User: The target is an SseB protein N-terminal domain-containing protein from Cyanophyceae.

Target sequence: MKLKKQLQSLIKEAPEHGVSSIVMEKAITPVLSAFAKQLTHPKYYLITNVDGNWLLTTLSHQERPEQEKTVIYAFATPEDARTFQKNTISKLKIIAIPVTHLLFQVFAIKKIDSIIFLPTPGNLEKGIEISGLELQNTIKKQLQEIRFSIA

Starting nanobody, numbered sequentially along the chain: QVKLEESGGGSVQTGGSLRLTCAASGRTDSRYNVGWFRQAPGKEREFVSGINWEGWILGYADSVKGRFTISRDNAKNTVDLQMNSLKPEDTAIYYCAATKAVVFPTDEEFYKYWGQGTQVTVSS

Folding the sequences together gives this model.
Amino acid sequence: MKLKKQLQSLIKEAPEHGVSSIVMEKAITPVLSAFAKQLTHPKYYLITNVDGNWLLTTLSHQERPEQEKTVIYAFATPEDARTFQKNTISKLKIIAIPVTHLLFQVFAIKKIDSIIFLPTPGNLEKGIEISGLELQNTIKKQLQEIRFSIA
Amino acid sequence: QVKLEESGGGSVQTGGSLRLTCAASGRTDSRYNVGWFRQAPGKEREFVSGINWEGWILGYADSVKGRFTISRDNAKNTVDLQMNSLKPEDTAIYYCAATKAVVFPTDEEFYKYWGQGTQVTVSS
């Protein structure tokens, strides 16, 4: 599904996410579109448990061990996702998700510090990290500009 | 292209401490994640802890939590494993390993560069 159709779907779904259609159309989806253009694929693959909860990776930092960073990985192919989960003892599922819906969920959930996209099939050494905070701040800025224009 | 060399292994009594150092040489301007692995006699090699190039730690094996601490010094190109409150169960060959994988894996198959290993022996 091409990016334009994904964004149109998000605008139609806006009330289901507790967001007005005009906020989704004018503030959120233009920012999601700009980020998605860096990511090459219209969909990515995530790992979930059997209940559909996303697999999260939690890291701590050596200088501030009480601080945690929660990341998720988004893979270009299901095969890449399987390679990453190969040695888990839990049953996990691999789901496909449109890139714009994935970015929207990262913005909406707030518990995810970064999403790391692996856009090159078979190559887990090349990645693009998108900060949840940067995504949120960019959307906030767009919201402020819309409010000033409307007022 | 990255060469890894472990040091600091040896014999200690139960309750003792050792500090292992993994020194990297060769092409060290690249971003590498470093993992410590260990292999006890008759067992498969297992992940102990890992640290990425920015200093983010991928946890610890449950058996070493609270006793082992991983740290990284990029100026010296070293990664250390401080091992406190050692138990006989910690007796193993300890390996450092490196990967450029952007995902931070516990699976040894992702690690392309390996040190020779250093023996740690903990006596009763």
């Amino acid at each position: 599904m091409k990016l334009k159709k994904q964004l149109q779907s998000l605008i139609k779904e806006a009330p289901e996410h507790g967001v007005s259609s005009i906020v989704m159309e004018k503030a959120i989806t233009p920012v999601l579109s700009a980020f998605a253009k860096q990511l090459t694929h219209p969909k990515y693959y995530l790992i979930t448990n059997v209940d559909g909860n996303w697999l999260l990776t939690t890291l701590s930092h050596q200088e501030r061990p009480e601080q945690e960073k929660t990341v998720i990985y988004a893979f270009a192919t299901p095969e890449d996702a399987r390679t990453f989960q190969k040695n888990t003892i839990s049953k996990l599922k691999i789901i496909a998700i449109p890139v714009t819906h994935l970015l929207f969920q990262v913005f909406a959930i707030k518990k995810i510090d970064s999403i790391i996209f692996l856009p090159t099939p078979g190559n887990l050494e090349k990645g693009i990290e998108i900060s949840g905070l940067e995504l949120q701040n960019t959307i906030k800025k767009q919201l402020q500009e819309i409010r000033f224009s409307i007022a | 292209q990255v060469k890894l060399e472990e040091s600091g292994g040896g014999s200690v009594q139960t309750g003792g401490s050792l500090r292992l150092t993994c020194a990297a040489s060769g092409r060290t301007d690249s971003r590498y994640n470093v993992g410590w692995f260990r292999q006890a006699p008759g067992k498969e090699r297992e992940f102990v802890s890992g640290i990425n190039w920015e200093g983010w730690i991928l946890g610890y094996a449950d058996s070493v939590k609270g006793r082992f601490t991983i740290s990284r010094d990029n100026a010296k190109n070293t990664v250390d494993l401080q091992m406190n409150s050692l138990k006989p169960e910690d007796t193993a060959i300890y390996y450092c390993a490196a990967t450029k994988a952007v995902v931070f894996p516990t699976d040894e198959e992702f690690y392309k560069y390996w040190g020779q290993g250093t023996q740690v022996t903990v006596s009763s």

All structures and outcomes here come from computation rather than experiment.

Does W56Q with I57N in the nanobody help or hurt?

Expert: It hurts predicted binding badly. In the starting CDR2, W56 rests against target L59, S60, H61 and K69, while I57 makes a backbone hydrogen bond with target S60 and touches Q62. The variant has no reliable pose. Polar amides probably replace these hydrophobic surfaces poorly, though neither substitution can be blamed alone.

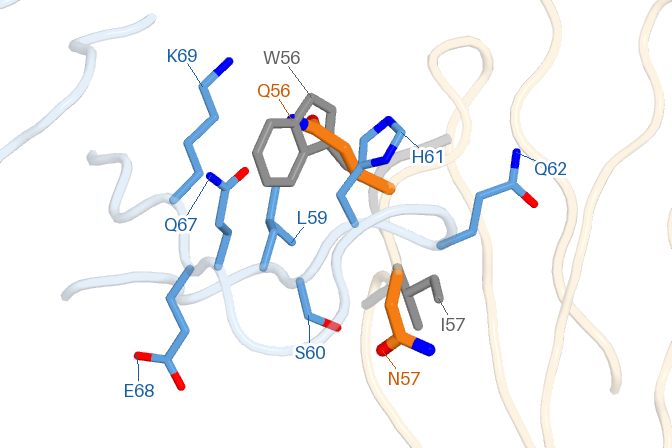
W56Q and I57N are laid onto the earlier pose near target L59 to Q62 and K69, with old side chains gray, new ones orange and target residues blue. Here and below, any dashes link polar atoms that lie close in one sampled model; some don't hold up in repeat predictions, and the text doesn't count them.

User: Summarise what I57F does to binding.

Expert: Predicted binding is greatly reduced. Where I57 lies along target S60 and Q62, the F57 design cannot be placed with confidence. Phenylalanine is also hydrophobic and has the same backbone, so the ring's size or shape is the likely problem.

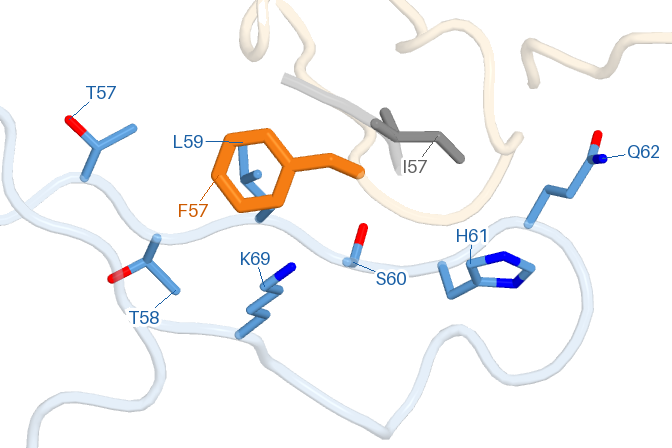
I57F is overlaid on the earlier pose beside target T57 to Q62.

User: I only have budget for improvements. Does W56S with D107S qualify?

Expert: It doesn't; predicted binding drops sharply, and no dependable pose emerges. Serine removes the broad ring that covers target L59 to H61 and K69. D107, in CDR3, only grazes target K86 and N87, so losing tryptophan is the likelier cause, although the pair leaves that unproven.

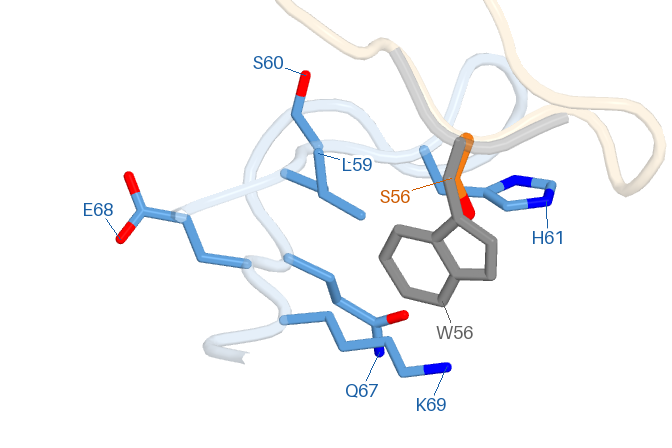
W56S is overlaid on the earlier pose near target L59, S60, H61 and K69.

User: Is N33I tolerated without loss of affinity?

Expert: Yes, and predicted affinity even improves, so N33I enters the baseline. Neither asparagine nor isoleucine at this CDR1 position makes steady contact with the target, so the contacts do not explain the gain. The hydrophobic side chain might help support the nanobody's own loops.

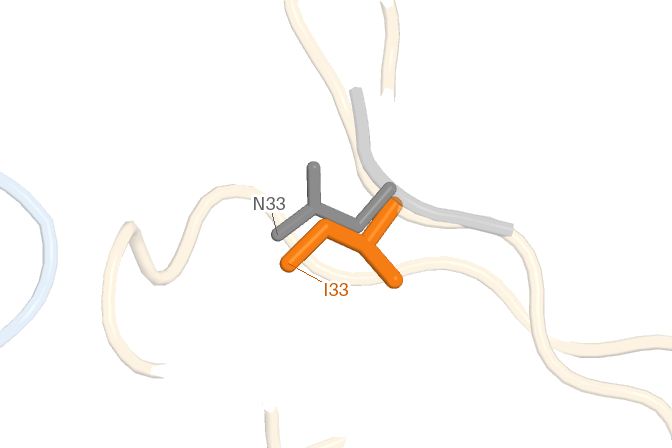
N33I is shown with no target residue close enough to draw.

User: Does I57L with E109D cost us anything in binding?

Expert: Yes, a great deal of predicted binding is lost. In the baseline, I57 meets target S60 and Q62, and CDR3 residue E109 forms a salt bridge with target K86; the variant's placement is uncertain. Leucine moves a branch point and aspartate shortens the charge's reach, suggesting that geometry matters at one or both sites.

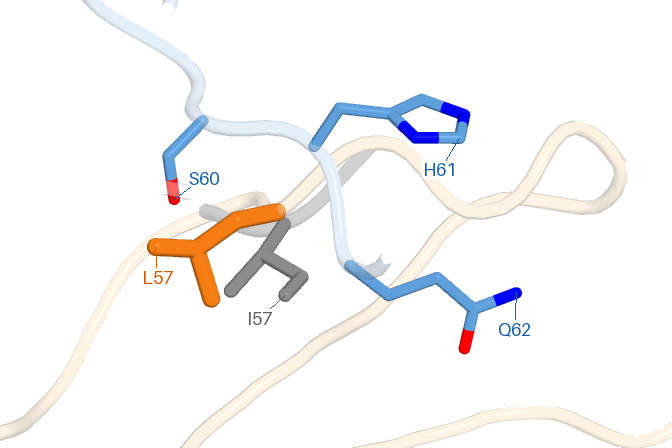
I57L is overlaid on the earlier pose beside target S60, H61 and Q62.

User: Does F104L help or hurt?

Expert: It hurts, according to the prediction. F104 in CDR3 leans on target L59, and its backbone hydrogen-bonds to target Y73. Leucine only skims target L59, Y73 and F84, and neighbouring contacts shift: binder A101 reaches target L124, and binder V102 trades target E125 for K126. The larger, flat ring may be needed to seat this loop.

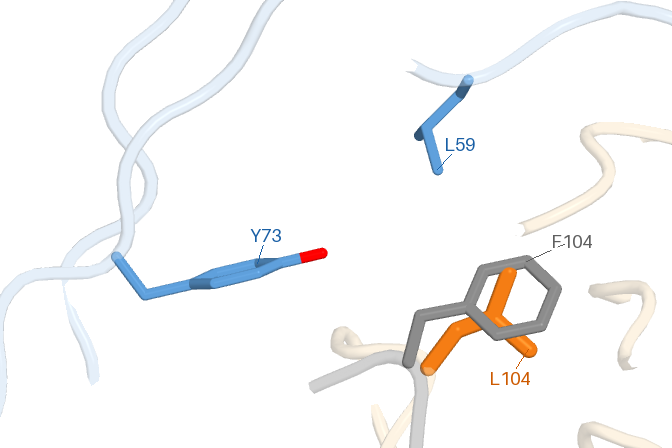
F104L is shown with target L59 and Y73.

User: What is the binding consequence of V102T with F104Y?

Expert: Modelled binding is much weaker, with no trustworthy pose. V102 in CDR3 normally sits against target L118 and E125 and pairs its backbone with target L124, while F104 meets target L59 and Y73. Each substitution brings a hydroxyl to a largely hydrophobic patch, where burial may be costly, but this design cannot separate their effects.

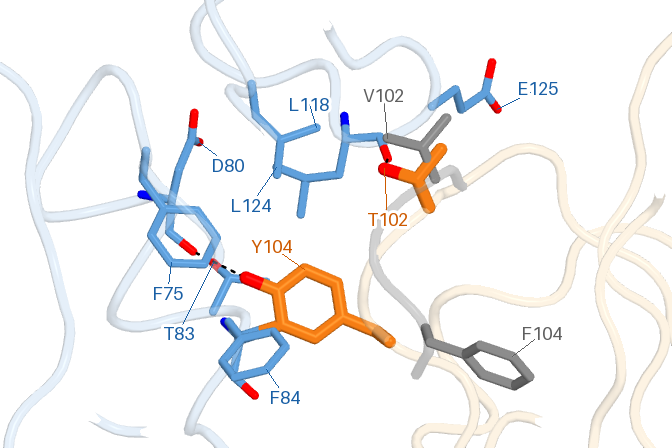
V102T and F104Y are shown with target residues including F75, F84, L118 and L124.

User: Does I51V with A101L earn a place in a budget reserved for gains?

Expert: It does; predicted binding goes up, and both join the baseline. In CDR3, A101 hardly reaches target L124 and E125, whereas leucine settles against L124. In CDR2, valine gives up most of I51's contact with target Q62, and elsewhere binder F110 loses target L124. The new contact between leucines plausibly drives the gain, but neither substitution is tested alone.

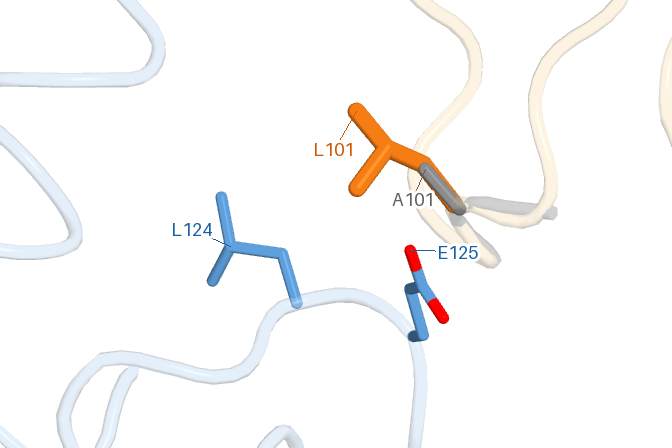
A101L is shown beside target L124 and E125.

User: Can the nanobody take F110L without losing affinity?

Expert: Yes, and computed affinity rises, so F110L is carried forward. The CDR3 phenylalanine lies against target T83 and F84, which leucine only brushes. Less contact does not by itself explain an improvement, though a smaller side chain might let the loop sit more comfortably.

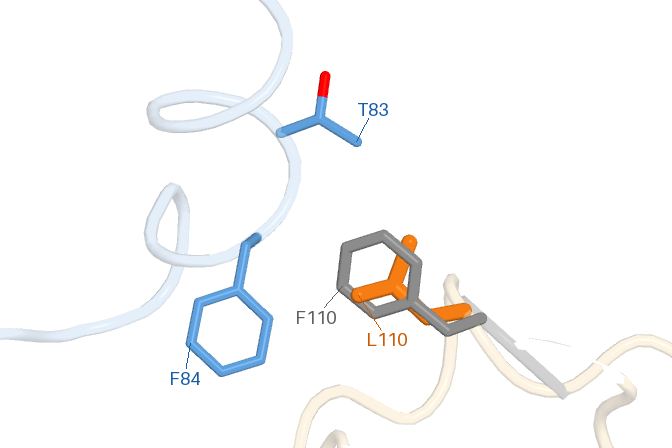
F110L is shown beside target T83 and F84.

User: Is there a binding cost to L58E?

Expert: Yes, predicted binding falls. This CDR2 position touches target L59 as either leucine or glutamate. The contact survives, but it now puts a charged group beside a hydrophobic side chain, probably displacing water from the carboxylate with little in return.

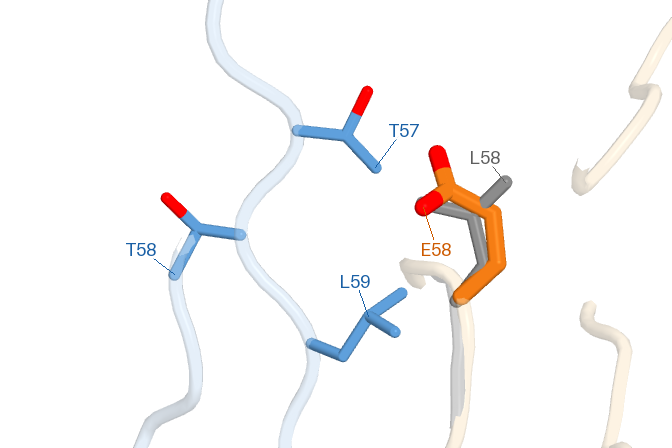
L58E is shown with target T57, T58 and L59.

User: And does L58Y help or hurt?

Expert: It hurts predicted binding too. Tyrosine keeps the contact with target L59 and adds target T57, but V103 in the binder's CDR3 loses target F75. The bulkier residue may gain local contact at the expense of the fit nearby.

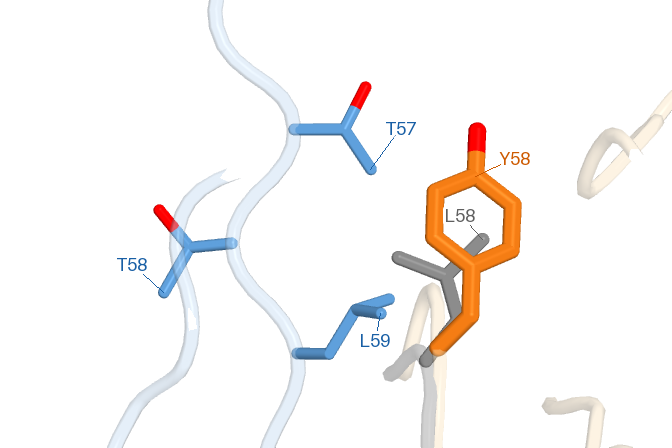
L58Y is shown with target T57, T58 and L59.

User: Sum up the effect of L101F on binding.

Expert: Binding is predicted to be far weaker. L101 contacts target L124, and phenylalanine extends that to target E125. However, binder D107 loses a hydrogen bond it makes to target N87 in the baseline, and binder E109 loses its salt bridge to target K86. The ring seems to shift CDR3 enough to break those polar links.

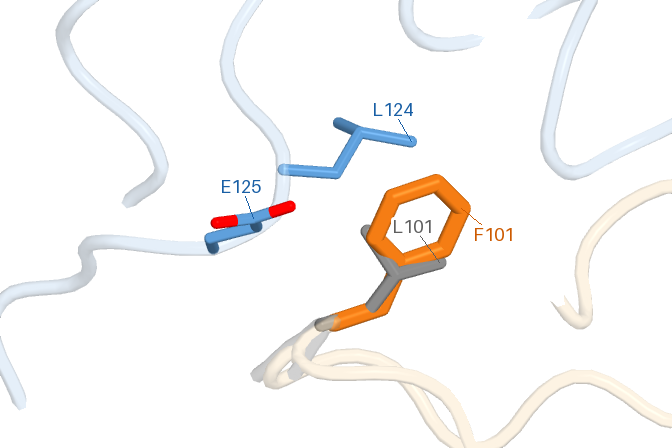
L101F is shown beside target L124 and E125.

User: If I pay only for improved binding, does F104Y alone qualify?

Expert: It doesn't; expected binding falls steeply. Tyrosine still meets target L59, but the backbone hydrogen bond to target Y73 disappears. Binder L58, V103 and D107 also lose their respective links to target L59, F75 and N87. A single added hydroxyl apparently disturbs both CDR2 and CDR3, and together with F104L this suggests a close fit for phenylalanine.

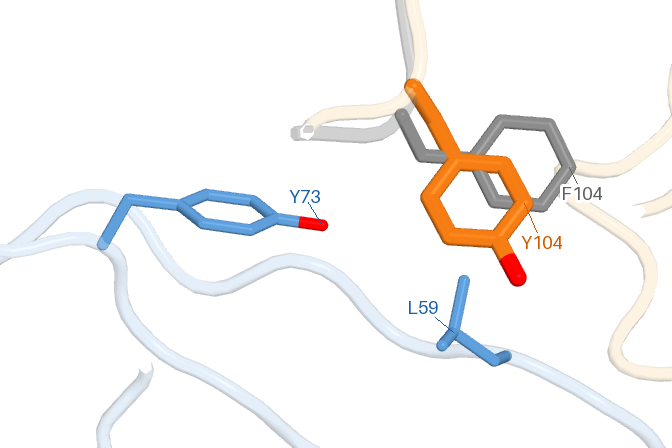
F104Y is shown with target L59 and Y73.

User: Is V102I with E109L tolerated?

Expert: No, predicted affinity is lost, and the nanobody adopts a different pose. Binder position 102 leaves target L118, L124 and E125 for target A108, I109 and K111, with a backbone hydrogen bond to A108. Binder L109 touches target R147 in place of the salt bridge to target K86. These new partners reflect relocation, so they say little about how isoleucine fits the original site.

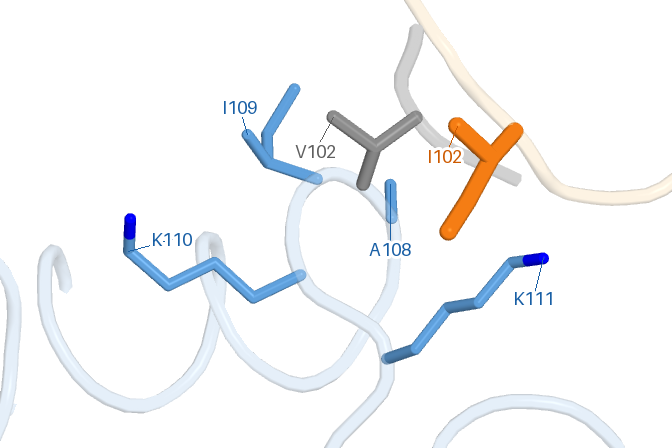
V102I is shown near target A108 to K111, with the old binder laid onto the new pose.

User: Does E109V on its own cost us binding?

Expert: Yes, the predicted loss is large, and the pose changes again. Valine cannot form the salt bridge with target K86 and ends up in faint contact with target V19, V23, L143 and R147. This single substitution suggests that the charge pair helps hold the nanobody at its site.

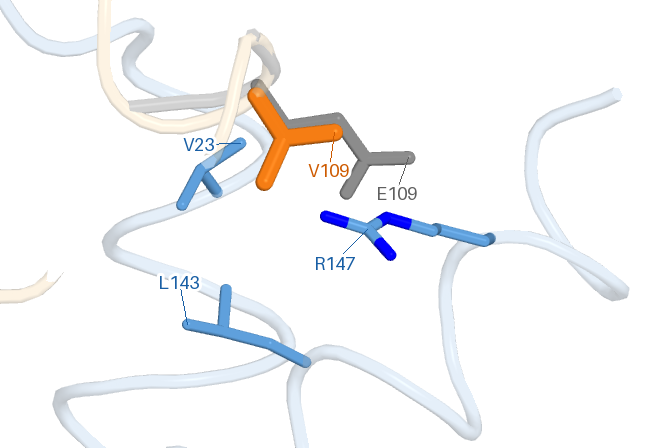
E109V is shown near target V23, L143 and R147, with the old binder laid onto the new pose.

User: Does K100Y help or hurt?

Expert: Neither; predicted binding is about the same, and the baseline keeps K100. Both side chains at this CDR3 position rest against target E125. Lysine makes a packing contact here rather than a salt bridge, which may be why an uncharged ring can stand in for it.

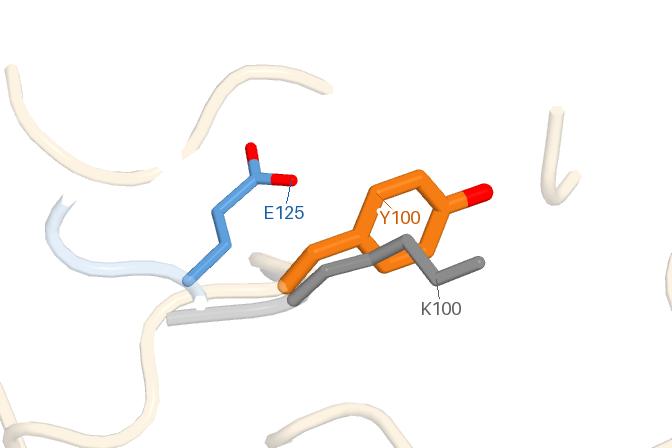
K100Y is shown beside target E125.

User: How would you summarise binding for W56M with I57P?

Expert: It is strongly reduced in the prediction, and no convincing pose remains. Methionine lacks the flat surface that W56 spreads over target L59 to H61, Q67 and K69. Proline constrains the backbone and has no amide hydrogen, which could disrupt the pairing of binder I57 with target S60. Either change could be responsible.

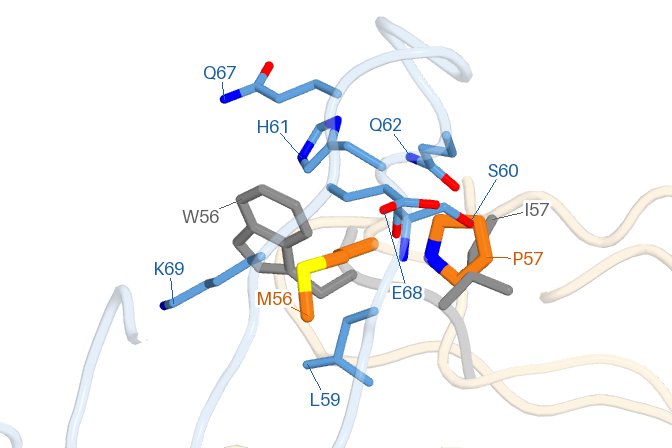
W56M and I57P are overlaid on the earlier pose near target L59 to Q62 and Q67 to K69.

User: Does G55Y with L101G make the cut as an improvement?

Expert: It doesn't; computed binding goes far down. In CDR2, Y55 keeps glycine's backbone hydrogen bond with target Q62 and adds packing there. G101, however, gives up target L124 and scarcely reaches E125. Binder V102 loses target L118 and its backbone bond to L124, and binder V103 loses target F75. The damage centres on CDR3, hinting that glycine loosens the loop, though G55Y may contribute.

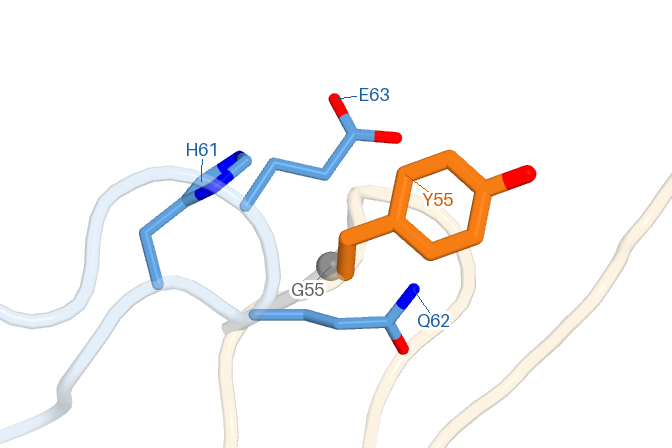
G55Y is shown with target H61, Q62 and E63.

User: Which design is best overall?

Expert: The baseline carrying N33I, I51V, A101L and F110L is best. It is predicted to bind far better than the start, and its interface is modelled with confidence.

Final sequence: QVKLEESGGGSVQTGGSLRLTCAASGRTDSRYIVGWFRQAPGKEREFVSGVNWEGWILGYADSVKGRFTISRDNAKNTVDLQMNSLKPEDTAIYYCAATKLVVFPTDEELYKYWGQGTQVTVSS

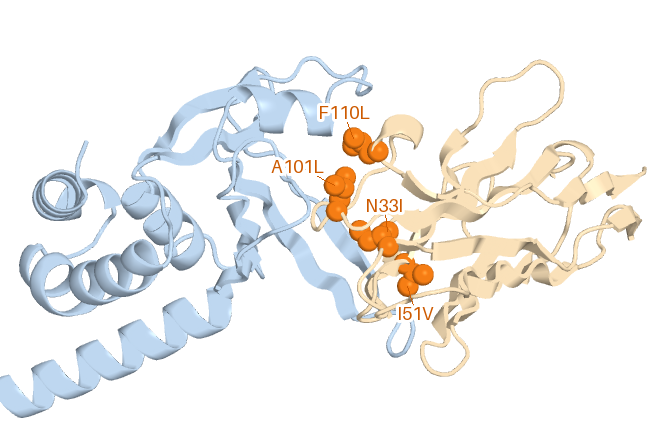
The whole final complex is shown with the target pale blue, the binder pale orange and the side chains that differ from the start as orange spheres.

User: What does this target want from a binder?

Expert: The predictions favor a CDR2 that pairs its backbone with target S60 and Q62, presenting a broad tryptophan at 56, isoleucine at 57 and leucine at 58. In CDR3 they favor closely fitted hydrophobic side chains: L101 against target L124, V102 against target L118, V103 among target Y73, F75 and F84, and F104 against target L59. V103's role rests on contacts alone, since it is never substituted. Beside this patch, binder E109 supplies a negative charge for target K86, and binder D107 hydrogen-bonds to target N87.

Isoleucine at binder position 33 and leucine at 110 are favored despite little direct contact, while position 100 accepts lysine or tyrosine. The predictions argue against aromatic rings at binder positions 57, 58 and 101, glutamate at 58, leucine or tyrosine at 104, and removing the charge at 109. Paired substitutions also caution against shrinking W56 or L101. Added local contact is best avoided when it comes at the cost of the hydrogen bonds, hydrophobic packing or salt bridge elsewhere in the interface.